User: The target is a transposase IS110-like N-terminal domain-containing protein from Hyphomicrobiales: MDYYAGIDVSLELSSVCVIDATGQIVREAKVASEPEALIAFLTELELPLTRIGLEAGPLSQWLYAGLAKAGYDVVLLETRHVKAALSAMIVKTDRRDARGIAHLLRMGWLRGDNQGEIQRQSG
The starting design is an 84-residue minibinder: QNFFLFFSSDKVFLSFIEEVKEDQEMFIKFMRKLLRHPGGKEFLEQIIDQYYSMKEKGLIDPKVDEIFESVIKKVMKELEEEAQ
Where does it sit?

Reply: It lies across the target's loop residues Leu11, Ser33, Glu34 and Pro58 and helical residues Glu36, Leu59, Gln61 and Trp62. Structures and binding effects here come from evaluating modelled interfaces, not from measurement. Each trial alters the parent, the best design so far. Replacements are always in the binder, and the residues they contact are the target's.

User: What does Phe6→Ser/His37→Tyr do?

Reply: In the binder's loops, Phe6 has no lasting contact, while His37 hydrogen-bonds to Glu36 and rests against Trp62. The variant is predicted to bind more weakly. It has no reliable placement, so the cause is unclear.

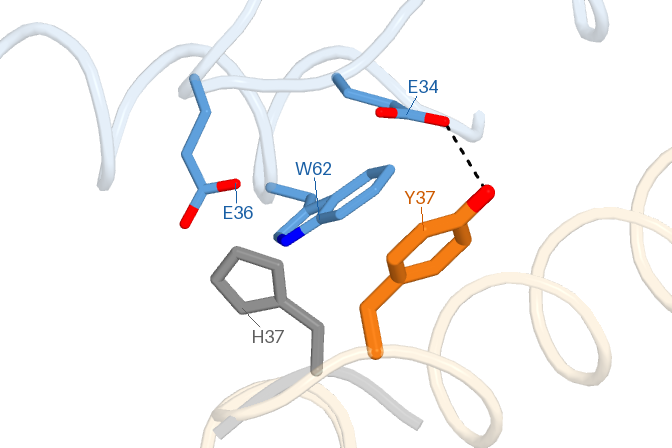
His37→Tyr near the target's Glu34, Glu36 and Trp62, with old side chains gray, new ones orange and target residues blue. These views use one predicted model apiece and draw its polar contacts as dashes; a bond that most other predictions lack is treated as absent in the text.

User: And Phe6→Met/Glu19→Asp/Gly40→Asn/Phe43→Leu?

Reply: Phe6 lacks a partner, Glu19 grazes Pro58, Gly40 grazes Trp62, and Phe43 in helix 3 lies against Gln61 and Trp62. Weaker binding is predicted, with an uncertain position. Losing the Phe43 ring may cost packing, but it is not tested alone.

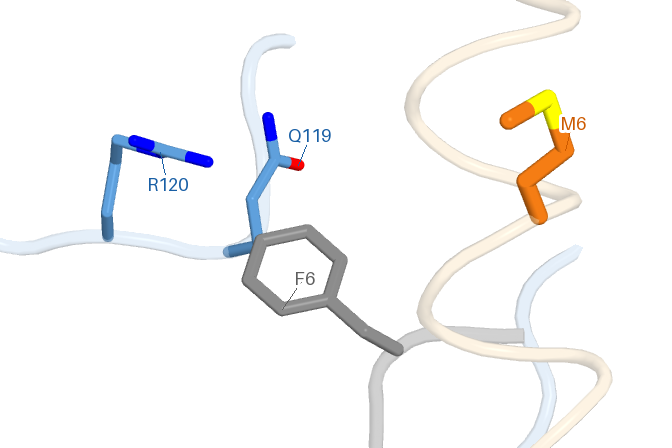
Phe6→Met with the target's Gln119 and Arg120.

User: What about Asn2→Asp/Phe30→Met/Lys33→Arg/Gly39→Asp?

Reply: Asn2 has no stable contact, and Gly39 skims Trp62. In helix 2, Phe30 covers Pro58 and Leu59, while Lys33 meets Ser33 and Leu59 and forms a salt bridge with Glu34. This combination is predicted to bind more weakly. Its docking is too uncertain to show why.

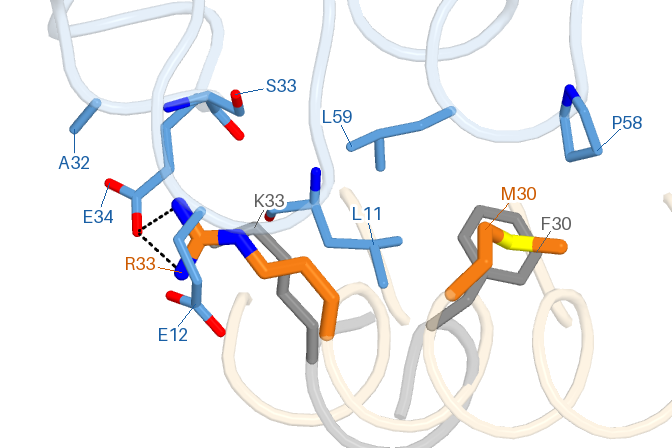
Lys33→Arg and Phe30→Met near the target's Ser33, Glu34, Pro58 and Leu59.

User: What happens with Glu19→Phe?

Reply: Glu19, in helix 1, only brushes Pro58. The variant is predicted to bind far more tightly and becomes the parent. The binder shifts, and Phe19 lies across Ala56, Gly57 and Pro58. A flat, nonpolar ring probably suits this uncharged loop better than a carboxylate, which is costly to bury.

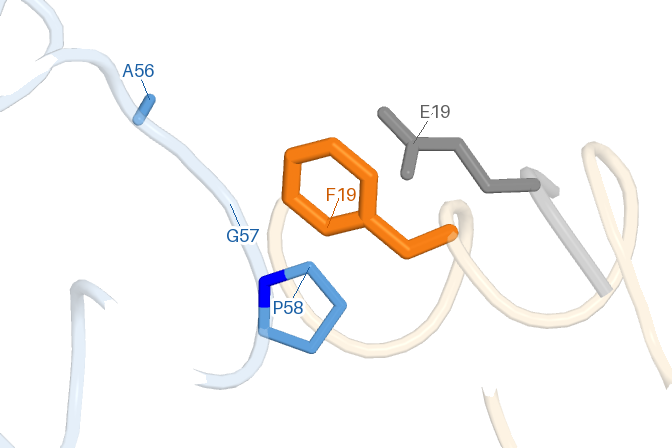
Glu19→Phe beside the target's Ala56, Gly57 and Pro58.

User: How does Phe4→Ile/Phe7→Gln/Lys33→Glu/Arg36→Glu fare?

Reply: Phe4 leans on Lys69, Phe7 on Gln61, and Arg36 grazes Glu12. Lys33 now pairs with Glu12, hydrogen-bonds to the Leu11 backbone and touches Leu11, Ser33 and Leu59. Predicted binding is far weaker, with no dependable placement. The new glutamates may repel Glu12, although the lost rings could matter too.

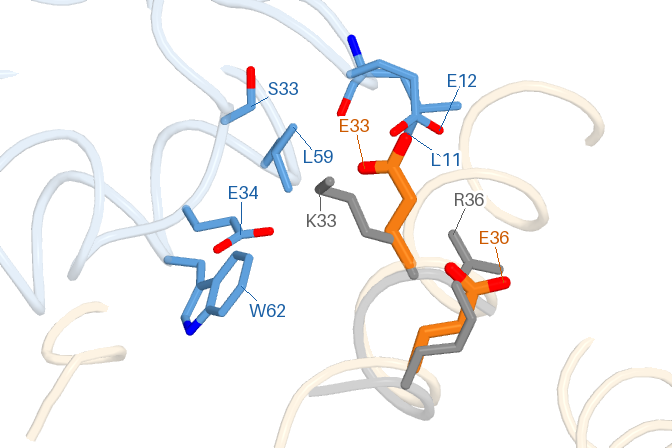
Lys33→Glu and Arg36→Glu near the target's Leu11, Glu12 and Glu34.

User: And Lys11→Glu/Phe19→Gly/Lys29→Arg/His37→Ser?

Reply: Lys11 has no lasting partner, Phe19 covers Ala56 through Pro58, Lys29 touches Leu11, and His37 meets Glu34 and Trp62. The result is predicted to bind much more weakly. In a shifted pose, Arg29 keeps Leu11 and Ser37 hydrogen-bonds to Glu34, but Gly19 loses the loop and Phe7 leaves Gln61. Removing the Phe19 ring is a likely contributor.

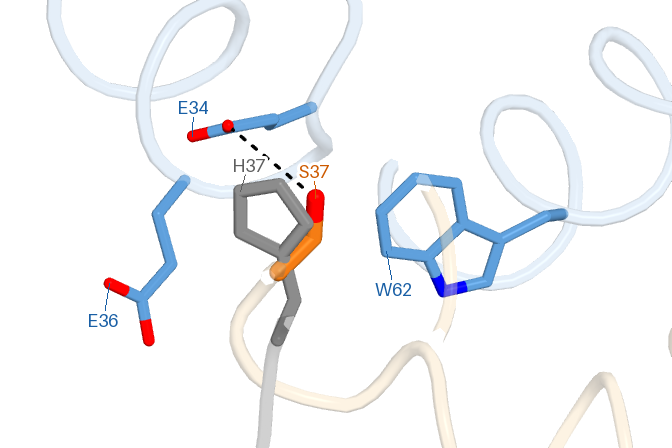
His37→Ser with the target's Glu34, Glu36 and Trp62.

User: What does Val12→Ala/Phe16→Tyr do?

Reply: In helix 1, Val12 skims Gln61, and Phe16 rests on Pro58 and Gln61. The pair is predicted to bind more weakly. The binder moves and Ala12 loses touch, while Tyr16 keeps both partners. These contacts do little to explain the decline.

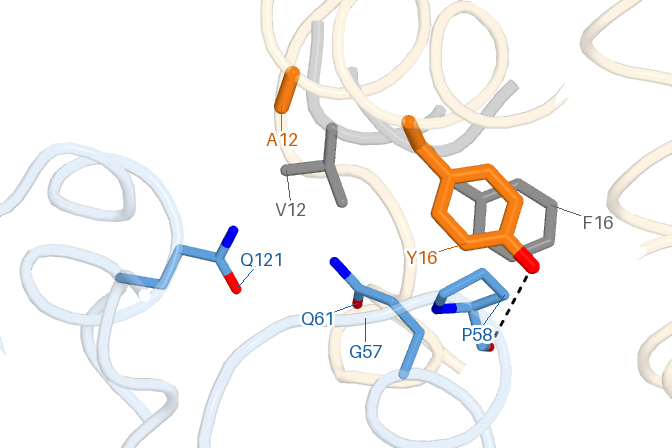
Phe16→Tyr and Val12→Ala near the target's Pro58 and Gln61.

User: What about Phe4→Tyr/Phe19→Ala/Met26→Phe/Phe30→Leu?

Reply: Phe4 touches Lys69, Phe19 covers Ala56 through Pro58, Met26 grazes Pro58, and Phe30 meets Pro58 and Leu59. Much weaker binding is expected. The pose changes, Tyr4 and Ala19 have no stable contacts, and Phe26 and Leu30 settle against Leu11. Reduced coverage around Pro58 may be responsible.

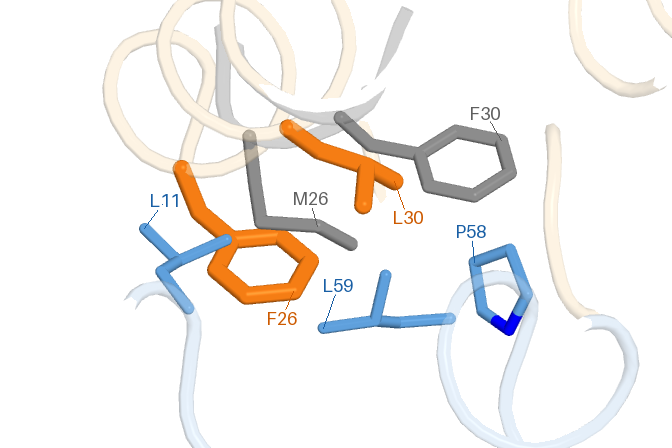
Phe30→Leu and Met26→Phe with the target's Leu11, Pro58 and Leu59.

User: And Phe16→Leu/Lys33→Ala?

Reply: Phe16 lies against Pro58 and Gln61, and Lys33 links to Glu12 and the Leu11 backbone. This variant is predicted to bind far more weakly and cannot be placed reliably. Alanine cannot make lysine's polar links, and leucine lacks a flat face, so either could contribute.

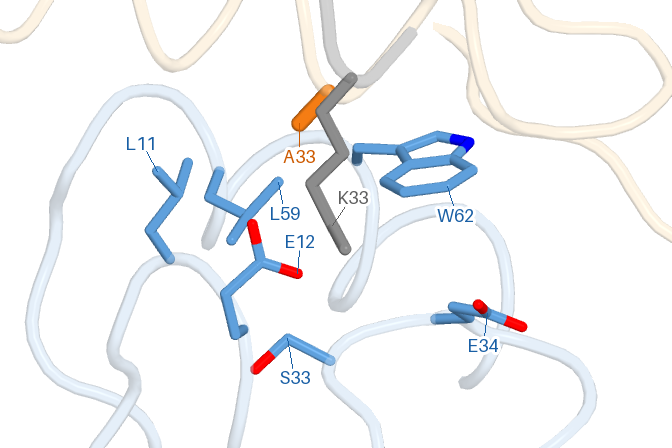
Lys33→Ala near the target's Leu11, Glu12, Ser33 and Leu59.

User: How does Phe4→Tyr/Phe6→Tyr/Ser8→Lys/Phe16→Tyr fare?

Reply: In the opening loop, Phe4 touches Lys69, Phe6 meets Ala65 and makes a backbone hydrogen bond with Gln61, and Ser8 has no partner. Phe16 rests on Pro58 and Gln61. Tighter binding is predicted, making this the parent. Tyr4 adds Ala65, Tyr6 keeps the old contacts, Lys8 brushes Gln115, and Tyr16 gains a hydrogen bond to the Pro58 backbone. Tyrosine can add polar bonding while preserving ring packing, but Tyr4 and Tyr16 also appear in less favored variants, so no single replacement earns the credit.

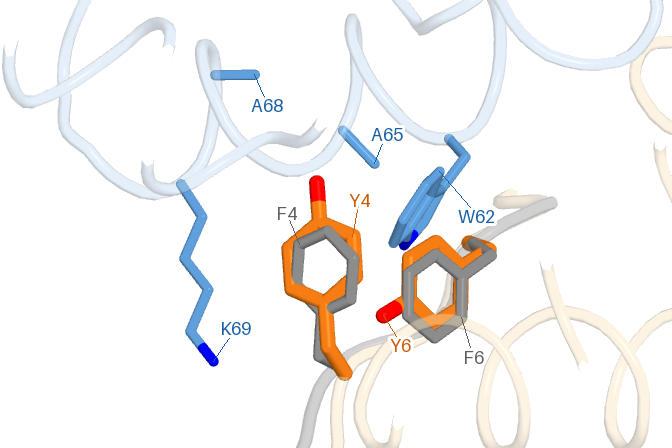
Phe6→Tyr and Phe4→Tyr beside the target's Trp62, Ala65 and Lys69.

User: What happens with Val75→Ala?

Reply: Val75, in helix 4, has no lasting target contact. The variant is predicted to bind more weakly. Ala75 has none either, so the interface offers no explanation, though the binder's own packing might suffer.

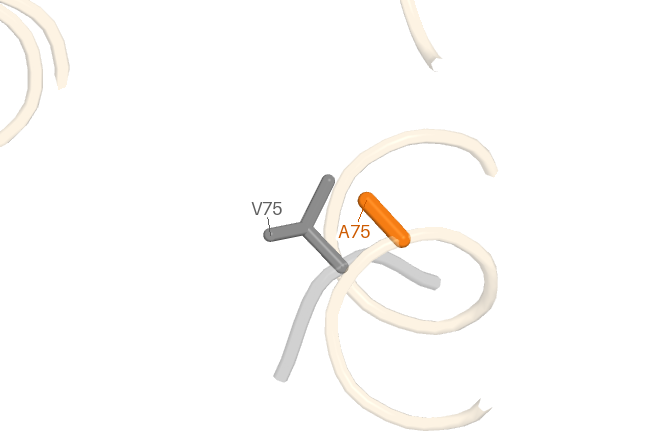
Val75→Ala, with no target residue close enough to draw.

User: And Tyr6→His/Lys11→Glu/Phe30→Trp/Lys33→Glu?

Reply: Tyr6 meets Gln61 and Ala65, Lys11 grazes Glu117, Phe30 touches Leu11, Pro58 and Leu59, and Lys33 pairs with Glu12. Predicted binding becomes far weaker, and the position is uncertain. Charge reversal beside Glu12 is again a suspect, as is crowding by tryptophan.

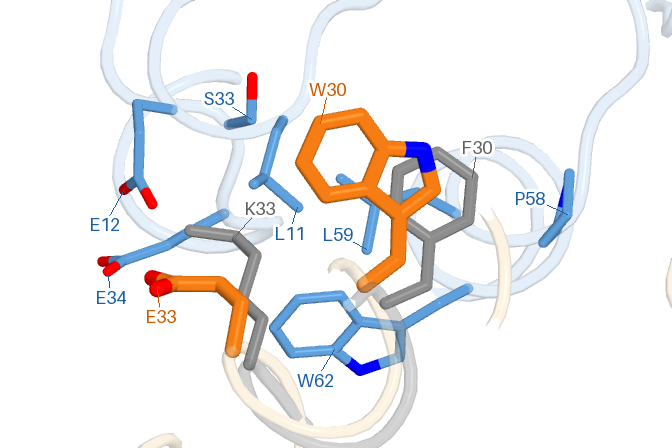
Lys33→Glu and Phe30→Trp near the target's Leu11, Glu12, Pro58 and Leu59.

User: What does Phe30→Met do alone?

Reply: Phe30 spans Leu11, Pro58 and Leu59. The variant is predicted to bind about as tightly, and the parent stays. Met30 keeps Pro58 and Leu59, although its Leu11 contact and the Tyr6 bond to Gln61 disappear. A flexible, nonpolar chain apparently serves here too.

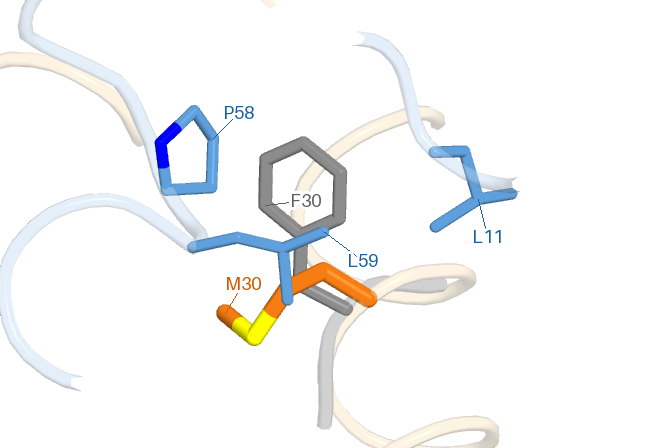
Phe30→Met with the target's Leu11, Pro58 and Leu59.

User: What about Phe7→Leu?

Reply: Phe7, in the opening loop, lies against Gln61. The replacement is predicted to make binding far weaker. Leu7 loses that contact, the binder shifts, Tyr4 leaves Ala65 and Lys69, and Tyr6 loses its Gln61 bond. The ring probably anchors the loop in a way that leucine's branched shape cannot.

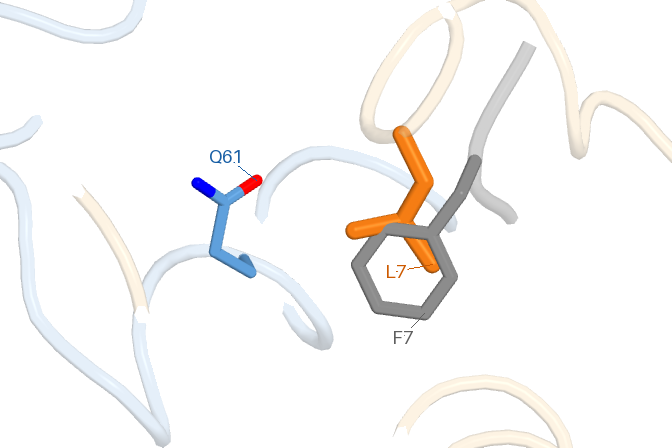
Phe7→Leu beside the target's Gln61.

User: And Ser15→Gly/Phe19→Leu?

Reply: Ser15 skims Ile118, and Phe19 covers Ala56 through Pro58. Together they are predicted to bind much more weakly. Gly15 loses touch, Leu19 reaches only Pro58, and the shifted binder loses the Tyr4 contacts with Ala65 and Lys69 and the Tyr6 bond. Leucine may cover too little of the loop, while glycine may loosen helix 1.

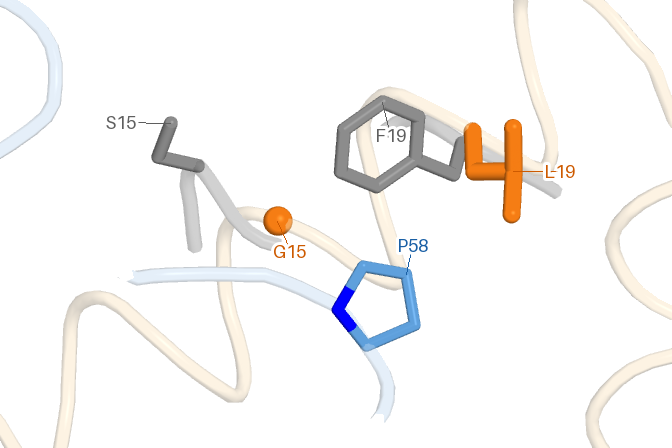
Phe19→Leu and Ser15→Gly with the target's Pro58.

User: How does Lys11→Glu/Gly39→Ser fare?

Reply: Lys11 grazes Glu117, and Gly39 in helix 3 grazes Trp62. This pair is predicted to bind more tightly and becomes the parent. Glu11 has no stable contact, but Ser39 hydrogen-bonds to Trp62. Met26 gains Leu11 and Leu34 gains Leu59, while the Tyr6 bond and Tyr16 contact with Gln61 go. Serine's small hydroxyl plausibly helps, though neither replacement is isolated.

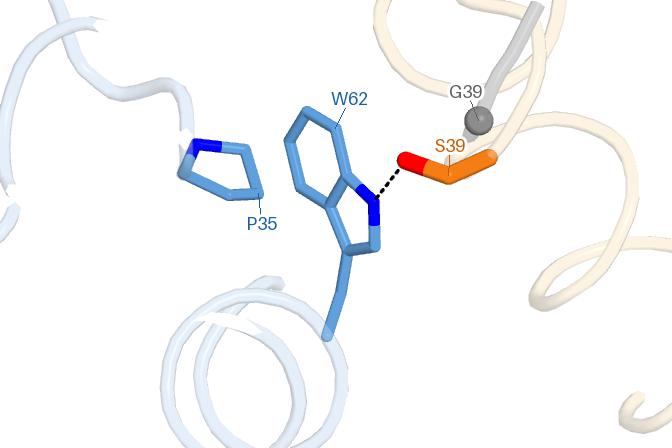
Gly39→Ser near the target's Pro35 and Trp62.

User: And Phe7→Asn/Tyr16→Met?

Reply: Phe7 rests on Gln61, and Tyr16 lies against Pro58 and hydrogen-bonds to its backbone. Far weaker binding is predicted. Asn7 loses Gln61, and Met16 touches Gly57 and Pro58 without the bond. As the pose shifts, Tyr4 leaves Ala65 and Lys69, and Tyr6 leaves Trp62. The resemblance to Phe7→Leu suggests that the loop has again lost its anchor.

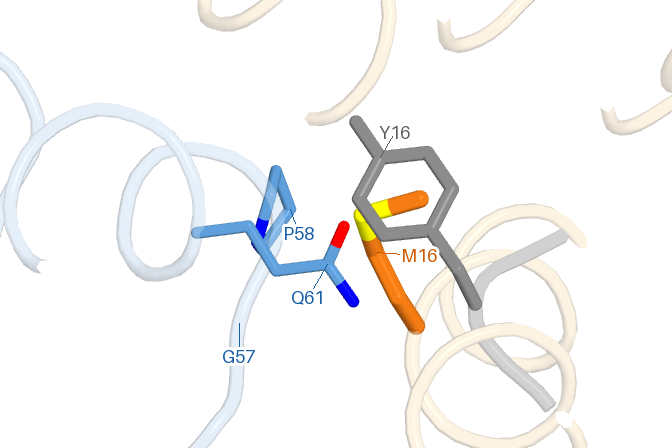
Tyr16→Met with the target's Gly57, Pro58 and Gln61.

User: Which design is best overall?

Reply: The one carrying Phe4→Tyr/Phe6→Tyr/Ser8→Lys/Lys11→Glu/Phe16→Tyr/Glu19→Phe/Gly39→Ser. Its interface is confidently modelled, and it is predicted to bind far more tightly than the start.

Its sequence is: QNFYLYFKSDEVFLSYIEFVKEDQEMFIKFMRKLLRHPSGKEFLEQIIDQYYSMKEKGLIDPKVDEIFESVIKKVMKELEEEAQ

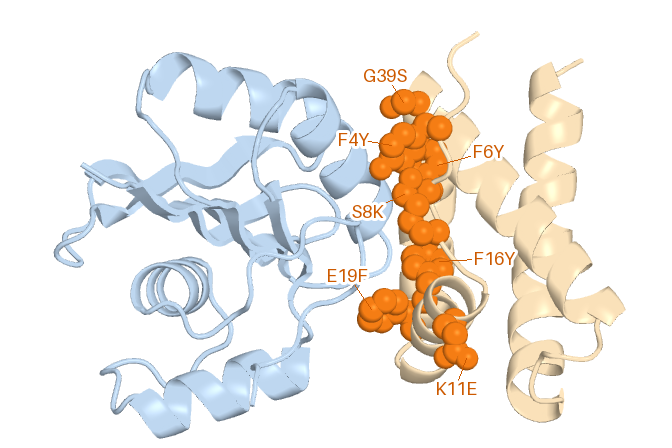
The final complex, with the target pale blue, the binder pale orange and side chains that differ from the start as orange spheres.

User: What does this target want from a binder?

Reply: The predictions most clearly favor aromatic rings at binder positions 19, over the target's Ala56 through Pro58, and 7, against Gln61. Position 30 takes phenylalanine or methionine against Pro58 and Leu59.

With evidence only from combined replacements, they also favor Tyr16 at the Pro58 backbone, Tyr4 and Tyr6 around Ala65, and Lys33 reaching Glu12 and the Leu11 backbone. Around the target's Trp62, the favored design keeps Leu34, His37 and Phe43 and adds the small, polar Ser39.

They argue against smaller, nonaromatic side chains at binder positions 7, 16 and 19, an acid at 33, and trimming Val75, even though it makes no lasting target contact.